The target is a DUF538 domain-containing protein from Coptis chinensis.

Target sequence: MVVITEEMRAKADLCFGDEEGKERSKFLLKEVGLPTGLLPLRDILEYGYMEDTGFVWLKQKNKIEHKFEKIGRQAIYGTEITAYVDKYKIRKLTGVKIKEMLIWVSLNEMSIDNPVDGRIDFKGLAGLYRTYPFSAFDNPEVKIQLKYKLPPKIIDNVEVAEEVK

Starting binder: SYRRYKRLYENTRAWYEANRDGMTDEEREFMDLFLRVFKAYVEMMRKGEADDETMEDLQYDLAGAVEFLREHGLYDSWIAALRRAAAAN

Here is the predicted structure of the unmutated complex.
């Protein structure tokens, strides 16, 4: 994970607060040809963007869960999200997970290979690869946001395996 | 603890390989995904690269696997295999 230094903050396009953070993050996504609904954050505290490297960071108050209704997928957006943004691409993404068959998988890339195809590719941990229609993210629907809670320690709840060990 | 999770991964993988022919396509798809993700976590632990967030993610995914296996009637079979592996050591 990239550590955000005071030198970076001094050089970045930096802002604070939810309204301005949403506006700037949506503008950045639109500028690079990505759907503005890819980062549906809530209660943004800080946004920073370094034009020379394409590095962006977003901090929000709480982890959120967001449901993309058109594709039936749930994602978790953490309190800190970082990435490098290029034309049609978000790479080295951190702080975002997508739910696949009851498993939360960290995403590391979102990209459009050919904009006329109307499809966006998601790549994640363990070789996760999914392609979705671009339109699923252009006009995000209102989602129920649930307060994120820490999971129970499930390995302690595999009681037979724990007791024999 | 790396050794504990490594052993859980290896025993779960062995159980899956022994039982996958009797599973549905959905169950195999799930287990393939879960084991790839679990292996990635175990590798991060081996390399000393697993921070608190990584361990939290592992716990979420283990909880998801337990839920899936219970919903599909596979949980008891899995636990029995883990028991047999533990008794063999």
């Amino acid at each position: 994970m990239v550590v955000i230094t005071e030198e970076m903050r001094a050089k970045a396009d930096l802002c604070f607060g939810d309204e301005e953070g949403k506006e700037r993050s949506k503008f950045l996504l639109k500028e690079v040809g990505l759907p503005t609904g890819l980062l549906p954050l809530r209660d943004i505290l800080e946004y920073g963007y370094m034009e020379d490297t394409g590095f962006v960071w977003l901090k929000q108050k709480n982890k959120i869960e967001h449901k993309f209704e058109k594709i039936g997928r749930q994602a978790i957006y953490g309190t800190e999200i970082t990435a490098y943004v290029d034309k049609y691409k978000i790479r080295k993404l951190t702080g975002v997970k997508i739910k696949e068959m009851l498993i939360w998988v960290s995403l590391n890339e979102m990209s459009i290979d050919n904009p006329v195809d109307g499809r966006i590719d998601f790549k994640g941990l363990a070789g996760l690869y999914r392609t979705y229609p671009f339109s699923a993210f252009d006009n995000p629907e209102v989602k129920i946001q649930l307060k994120y809670k820490l999971p129970p320690k499930i390995i302690d709840n595999v009681e037979v395996a724990e007791e024999v060990k | 603890s790396y050794r504990r999770y490594k052993r859980l991964y290896e025993n779960t993988r062995a159980w899956y390989e022994a039982n996958r022919d009797g599973m549905t396509d959905e169950e195999r798809e799930f287990m393939d995904l879960f084991l790839r993700v679990f292996k990635a976590y175990v590798e991060m632990m081996r390399k000393g690269e697993a921070d608190d967030e990584t361990m939290e993610d592992l716990q979420y995914d283990l909880a998801g696997a337990v839920e899936f296996l219970r919903e599909h009637g596979l949980y008891d079979s899995w636990i029995a295999a883990l028991r047999r592996a533990a008794a063999a050591n």

Every structure and binding outcome here is a prediction, with no laboratory measurement behind it.

Do Y5H, F30L and A40E together enhance predicted affinity, reduce it or leave it alone? They are expected to reduce it. His5, in the binder's first helix, still touches target Ile155, and Leu30, in the second, still meets target Met101 and Ile103. Glu40 adds target Ala126 to its contact with Leu125, but brings a charge beside those nonpolar residues. That mismatch may contribute, as may the loss of third-helix contacts with target Pro151 and Ile154.

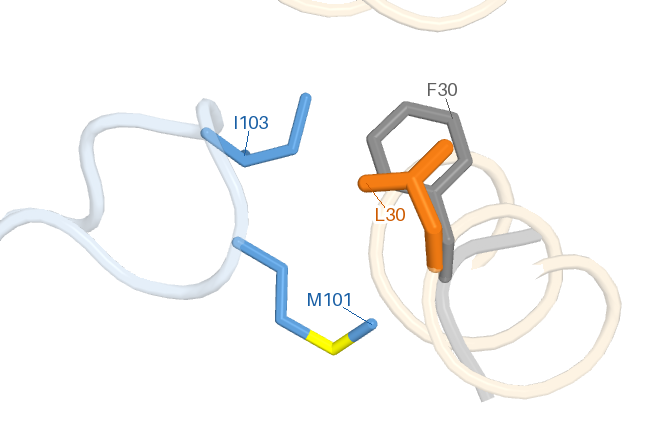
F30L beside target Met101 and Ile103, with the old side chain gray, the new one orange and target residues blue. Each close-up shows one of several predicted models, with close polar atoms joined by dashes; the text goes by what most predictions agree on, which may be fewer bonds.

Is a variant with Y5V, E29H and V37Y predicted to bind more weakly or more strongly than the starting design? Much more weakly, according to the model, which cannot place it reliably. The original residues touch target Ile155, Met101 and Ala126, respectively. Tyrosine may be too bulky for the space Val37 fills against Ala126, though any of the three substitutions could be responsible.

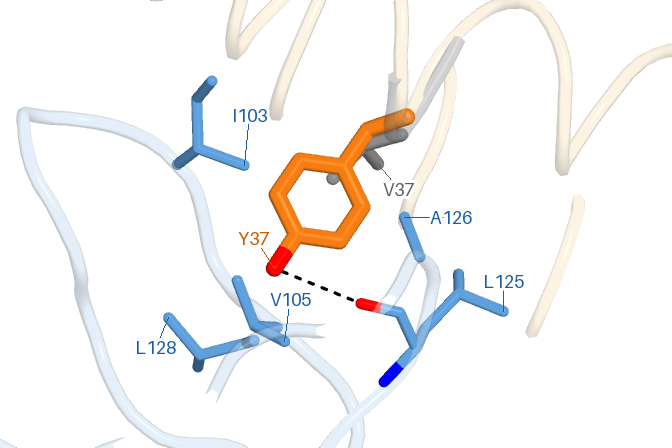
V37Y with target Ile103, Val105, Leu125, Ala126 and Leu128.

Do L33A and G64L strengthen modelled binding? No, predicted binding gets far weaker, with no dependable docking arrangement. Binder Leu33 rests on target Glu100 and Ile103, and alanine removes most of that nonpolar surface. Gly64, in the third helix, only grazes target Leu102 and Ile103, but there may be too little room there for a leucine.

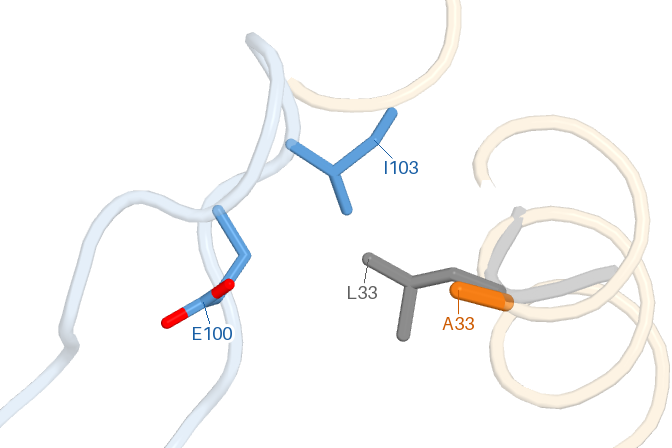
L33A near target Glu100 and Ile103, with the variant overlaid on the earlier pose.

Is the combination of Y5E, V37L and E71D a gain or a loss? A loss, by prediction. Leu37 reaches beyond target Ala126 to Ile103, Val105 and Leu125, which looks like a good hydrophobic match. But Glu5 lets go of target Ile155, and binder Glu56 loses its salt bridge to target Lys63. Position 71 stays marginal beside target Leu102. Extra contacts at one site evidently do not guarantee a better design.

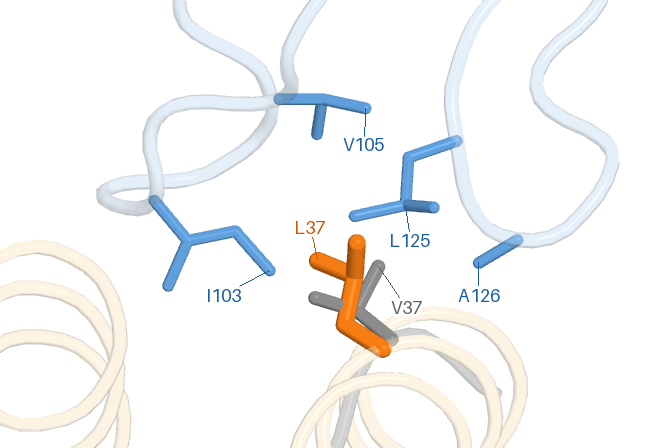
V37L among target Ile103, Val105, Leu125 and Ala126.

Would E53K and D61E be worth keeping? No, computed binding declines sharply, and no convincing pose emerges. Binder Asp61 lies against target Ile103 and hydrogen-bonds to the backbone of Trp104, a geometry the longer glutamate may not reproduce. Meanwhile, Lys53 puts a positive charge where Glu53 sat near target Lys97, so repulsion is also plausible.

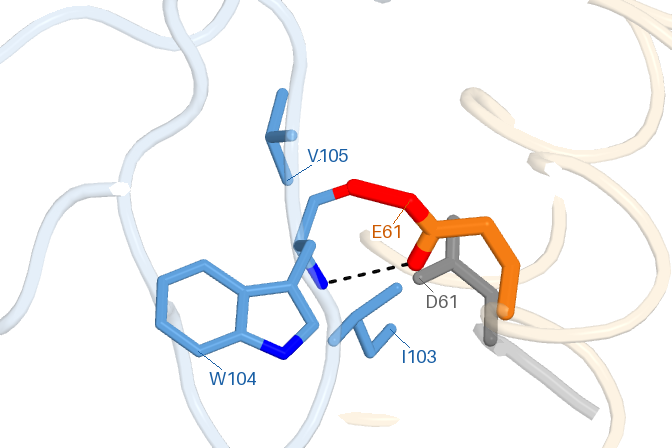
D61E next to target Ile103, Trp104 and Val105.

Are E56Y and D57R expected to disrupt binding? Yes, severely in the prediction, which leaves the binder's position uncertain. These two third-helix acids form salt bridges, Glu56 with target Lys63 and Asp57 with target Lys97. The variant removes both and sets an arginine where it could repel Lys97, a likely poor fit to this positive patch.

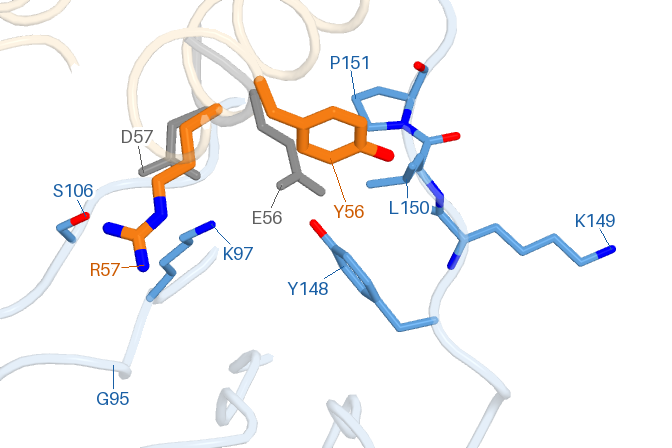
E56Y and D57R overlaid on the earlier pose, with target residues including Lys97, Tyr148, Leu150 and Pro151.

How do Y5F and Y60P rate for predicted affinity: enhancing, reducing or neutral? About neutral, the model suggests. Binder Tyr60 lies against target Trp104, Tyr148, Leu150 and Pro151, and hydrogen-bonds to Tyr148 and the Lys149 backbone. Proline merely brushes target Leu102 and Trp104, Phe5 loses hold of target Ile155, and the binder shifts. The lost contacts do not explain the even result, but Tyr60 appears dispensable. The starting sequence remains the working design.

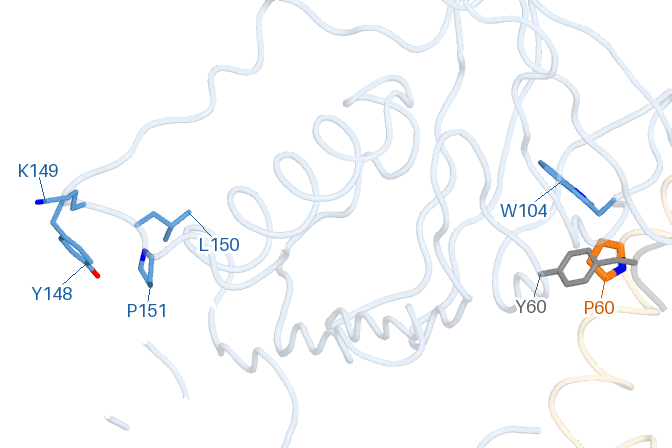
Y60P with target Trp104, Tyr148, Lys149, Leu150 and Pro151.

Would Y60N with E71Q be expected to bind more weakly or more strongly than the working design? More strongly, by prediction. Asn60 gives up the tyrosine's network without finding a lasting partner, and Gln71 stays at the fringe of target Leu102. The binder moves, shedding contacts with target Ile155, Met101 and Lys63. The new seating may suit it better, though the contacts do not show why. This variant becomes the working design.

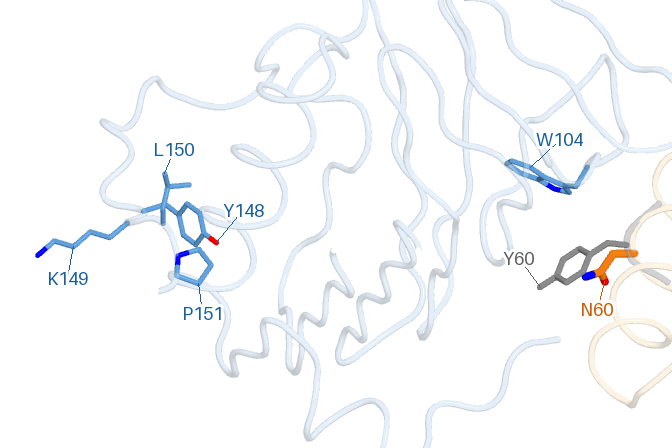
Y60N with target Trp104, Tyr148, Lys149, Leu150 and Pro151.

Do Y41N and D57F strengthen computed binding? No, predicted binding stays about the same. Binder position 41 loses only a faint contact with target Trp104. Phe57 trades the salt bridge to target Lys97 for packing against Ile76, Lys97 and Trp104. As the pose shifts, binder Glu56 regains target Lys63 while binder Phe68 leaves target Leu102. These exchanges may cancel, and neither substitution is kept.

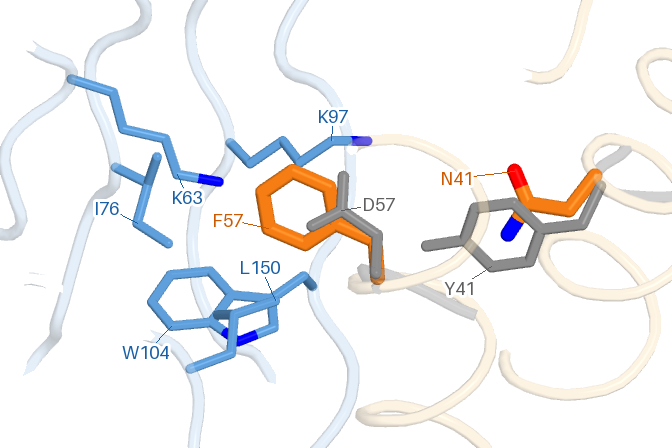
D57F and Y41N, with the old binder overlaid on the new pose, near target Lys63, Ile76, Lys97, Trp104 and Leu150.

Do R46E, S77H and A81F amount to a gain or a loss? Seemingly a gain in modelled binding. Position 46 is in the binder's second helix, 77 and 81 are in its fourth, and none keeps steady contact with the target before or after. The pose changes, perhaps through altered helix packing or overall charge, but the contacts offer no explanation. All three join the working design.

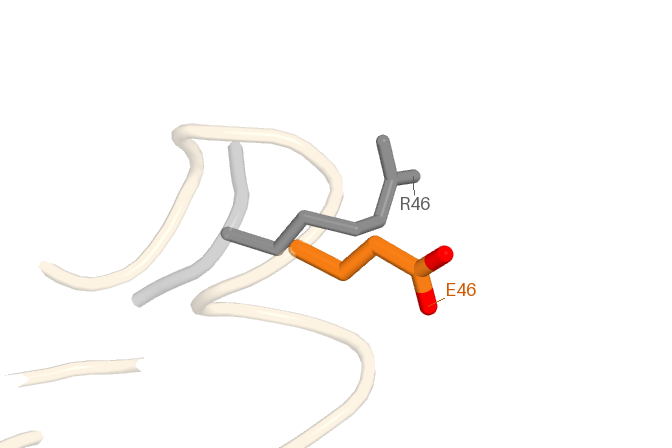
R46E, with no target residue close enough to draw.

If D61F and Q71W were adopted, would they be worth keeping? No, binding is expected to decline steeply. Phe61 still touches target Ile103 but cannot make the aspartate's hydrogen bond to the Trp104 backbone, and Trp71 loses the light contact with target Leu102. Binder Phe34 also leaves Ile103, while Glu29 regains target Met101. One or both large rings may fit poorly here.

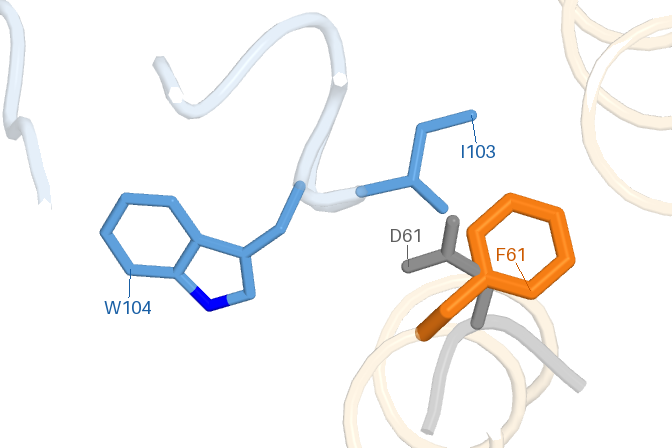
D61F beside target Ile103 and Trp104.

Would K39G, T54D and G64A disrupt predicted binding? Yes, the model has it weakening. Ala64 turns the glycine's glancing approach into packing on target Leu102, while binder positions 39 and 54 remain off the interface. However, the pose shifts, binder Asp61 loses its hydrogen bond to target Trp104, and binder Phe34 and Glu67 lose target Ile103 and Leu102. Glycine at 39 may also loosen the second helix.

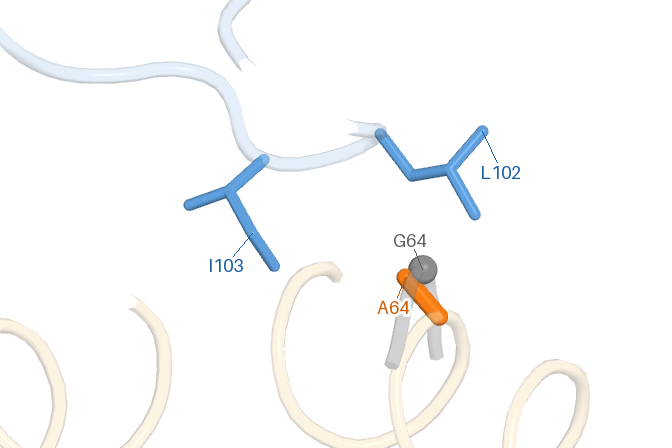
G64A beside target Leu102 and Ile103.

Is D61L with G64A expected to be affinity-enhancing, reducing or neutral? Enhancing, as computed. Leu61 gives up the hydrogen bond to target Trp104 but offers target Ile103 a nonpolar partner, and Ala64 again settles on target Leu102. In the adjusted pose, binder Glu29 regains target Met101, although Phe34 stops packing on Ile103 and Asp57 on Lys97. Modest hydrophobic side chains seem to suit this patch, but neither substitution is tested alone. Both enter the working design.

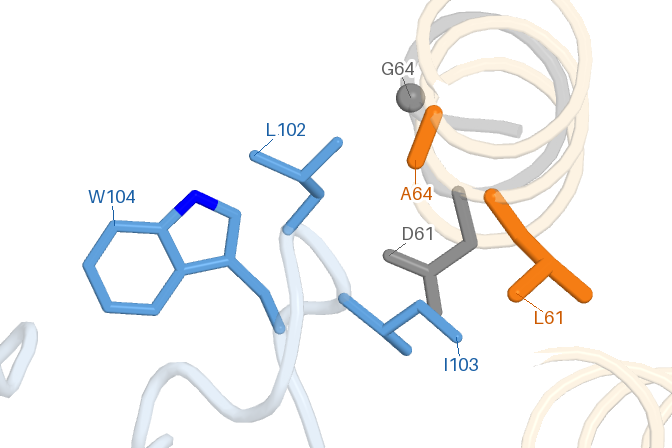
D61L and G64A with target Leu102, Ile103 and Trp104.

Is a variant with E29D, L33K and E67I predicted to bind more weakly or more strongly? Far more weakly, the model says. Lys33 forms a salt bridge with target Glu100, but abandons target Ile103 and approaches the like-charged target Arg130. The shorter Asp29 hardly reaches target Met101, and Ile67 only skims target Leu102. One new ion pair probably cannot repay that repulsion and lost packing.

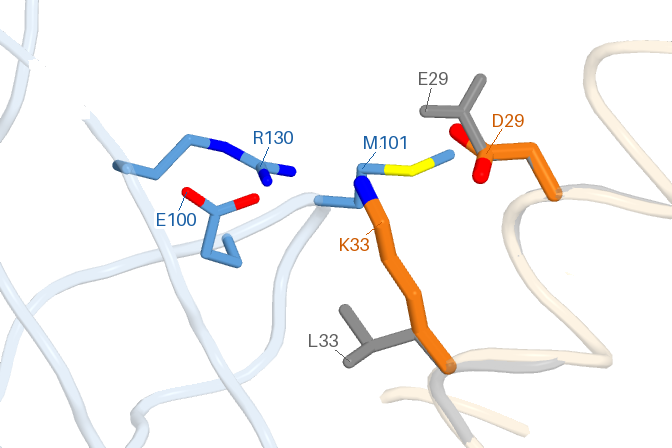
L33K and E29D, with the old binder overlaid on the new pose, near target Glu100, Met101 and Arg130.

Do F30L and A64P strengthen predicted binding? No, modelled binding gets much weaker. Leu30 keeps target Met101 and Ile103 and adds Leu102, but Pro64 largely withdraws from Leu102, as does binder Glu67. Proline may distort this stretch of the third helix. Since it is tolerated at 60, any such penalty would depend on location, and F30L cannot be ruled out.

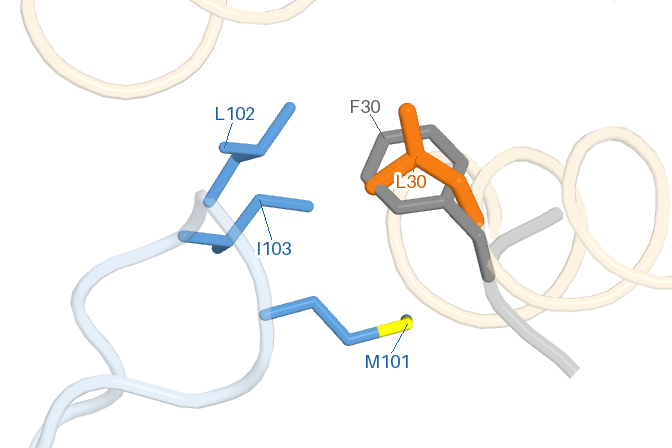
F30L with target Met101, Leu102 and Ile103.

Are N60Y and L61A a gain or a loss? Seemingly a loss in predicted binding. The restored Tyr60 recovers none of its original contacts, and Ala61 scarcely reaches target Ile103. Binder Phe34 and Val37 move onto Ile103 as the pose shifts, apparently without making up for the leucine. The working design stays unchanged.

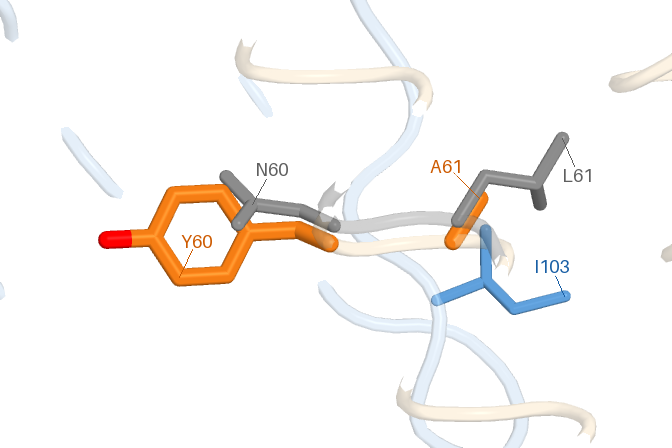
N60Y and L61A, shown with target Ile103.

The best design overall carries R46E, Y60N, D61L, G64A, E71Q, S77H and A81F. It is predicted to bind far better than the start, with a confidently modelled interface.

Final binder: SYRRYKRLYENTRAWYEANRDGMTDEEREFMDLFLRVFKAYVEMMEKGEADDETMEDLQNLLAAAVEFLRQHGLYDHWIAFLRRAAAAN

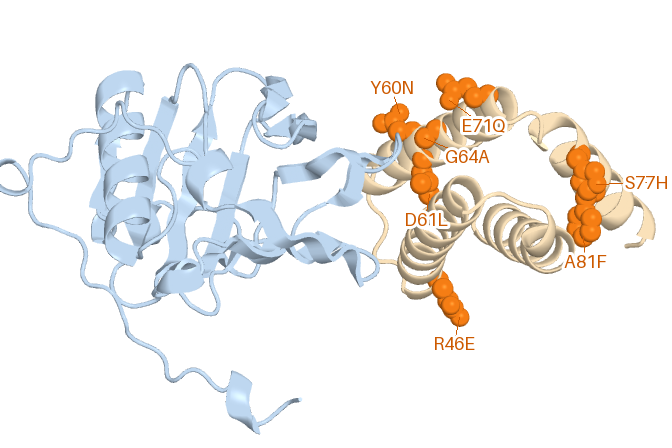
The final complex, with the target pale blue, the binder pale orange and side chains that differ from the start as orange spheres.

The predictions favor a binder that covers the target's hydrophobic Met101, Leu102 and Ile103 with its second and third helices. Binder Phe30 and Leu33 lie on Met101 and Ile103, with Glu29 alongside Met101. A medium nonpolar leucine at 61 meets Ile103, and a small alanine at 64 joins Glu67 and Phe68 on Leu102. Nearby, binder Val37, Ala40 and Tyr41 cover target Leu125 and Ala126, while Arg36 hydrogen-bonds to the Ala126 backbone. Acids at binder 53 and 57 pair with target Lys97, although a variant with Phe57 fares about as well. The original Tyr60 network appears unnecessary.

The features to avoid are less certain, because each comes bundled with other substitutions. The predictions disfavor variants with positive charges facing target Lys97, alanine or lysine at binder 33, tyrosine at 37, glutamate, phenylalanine or alanine at 61, and leucine or proline at 64.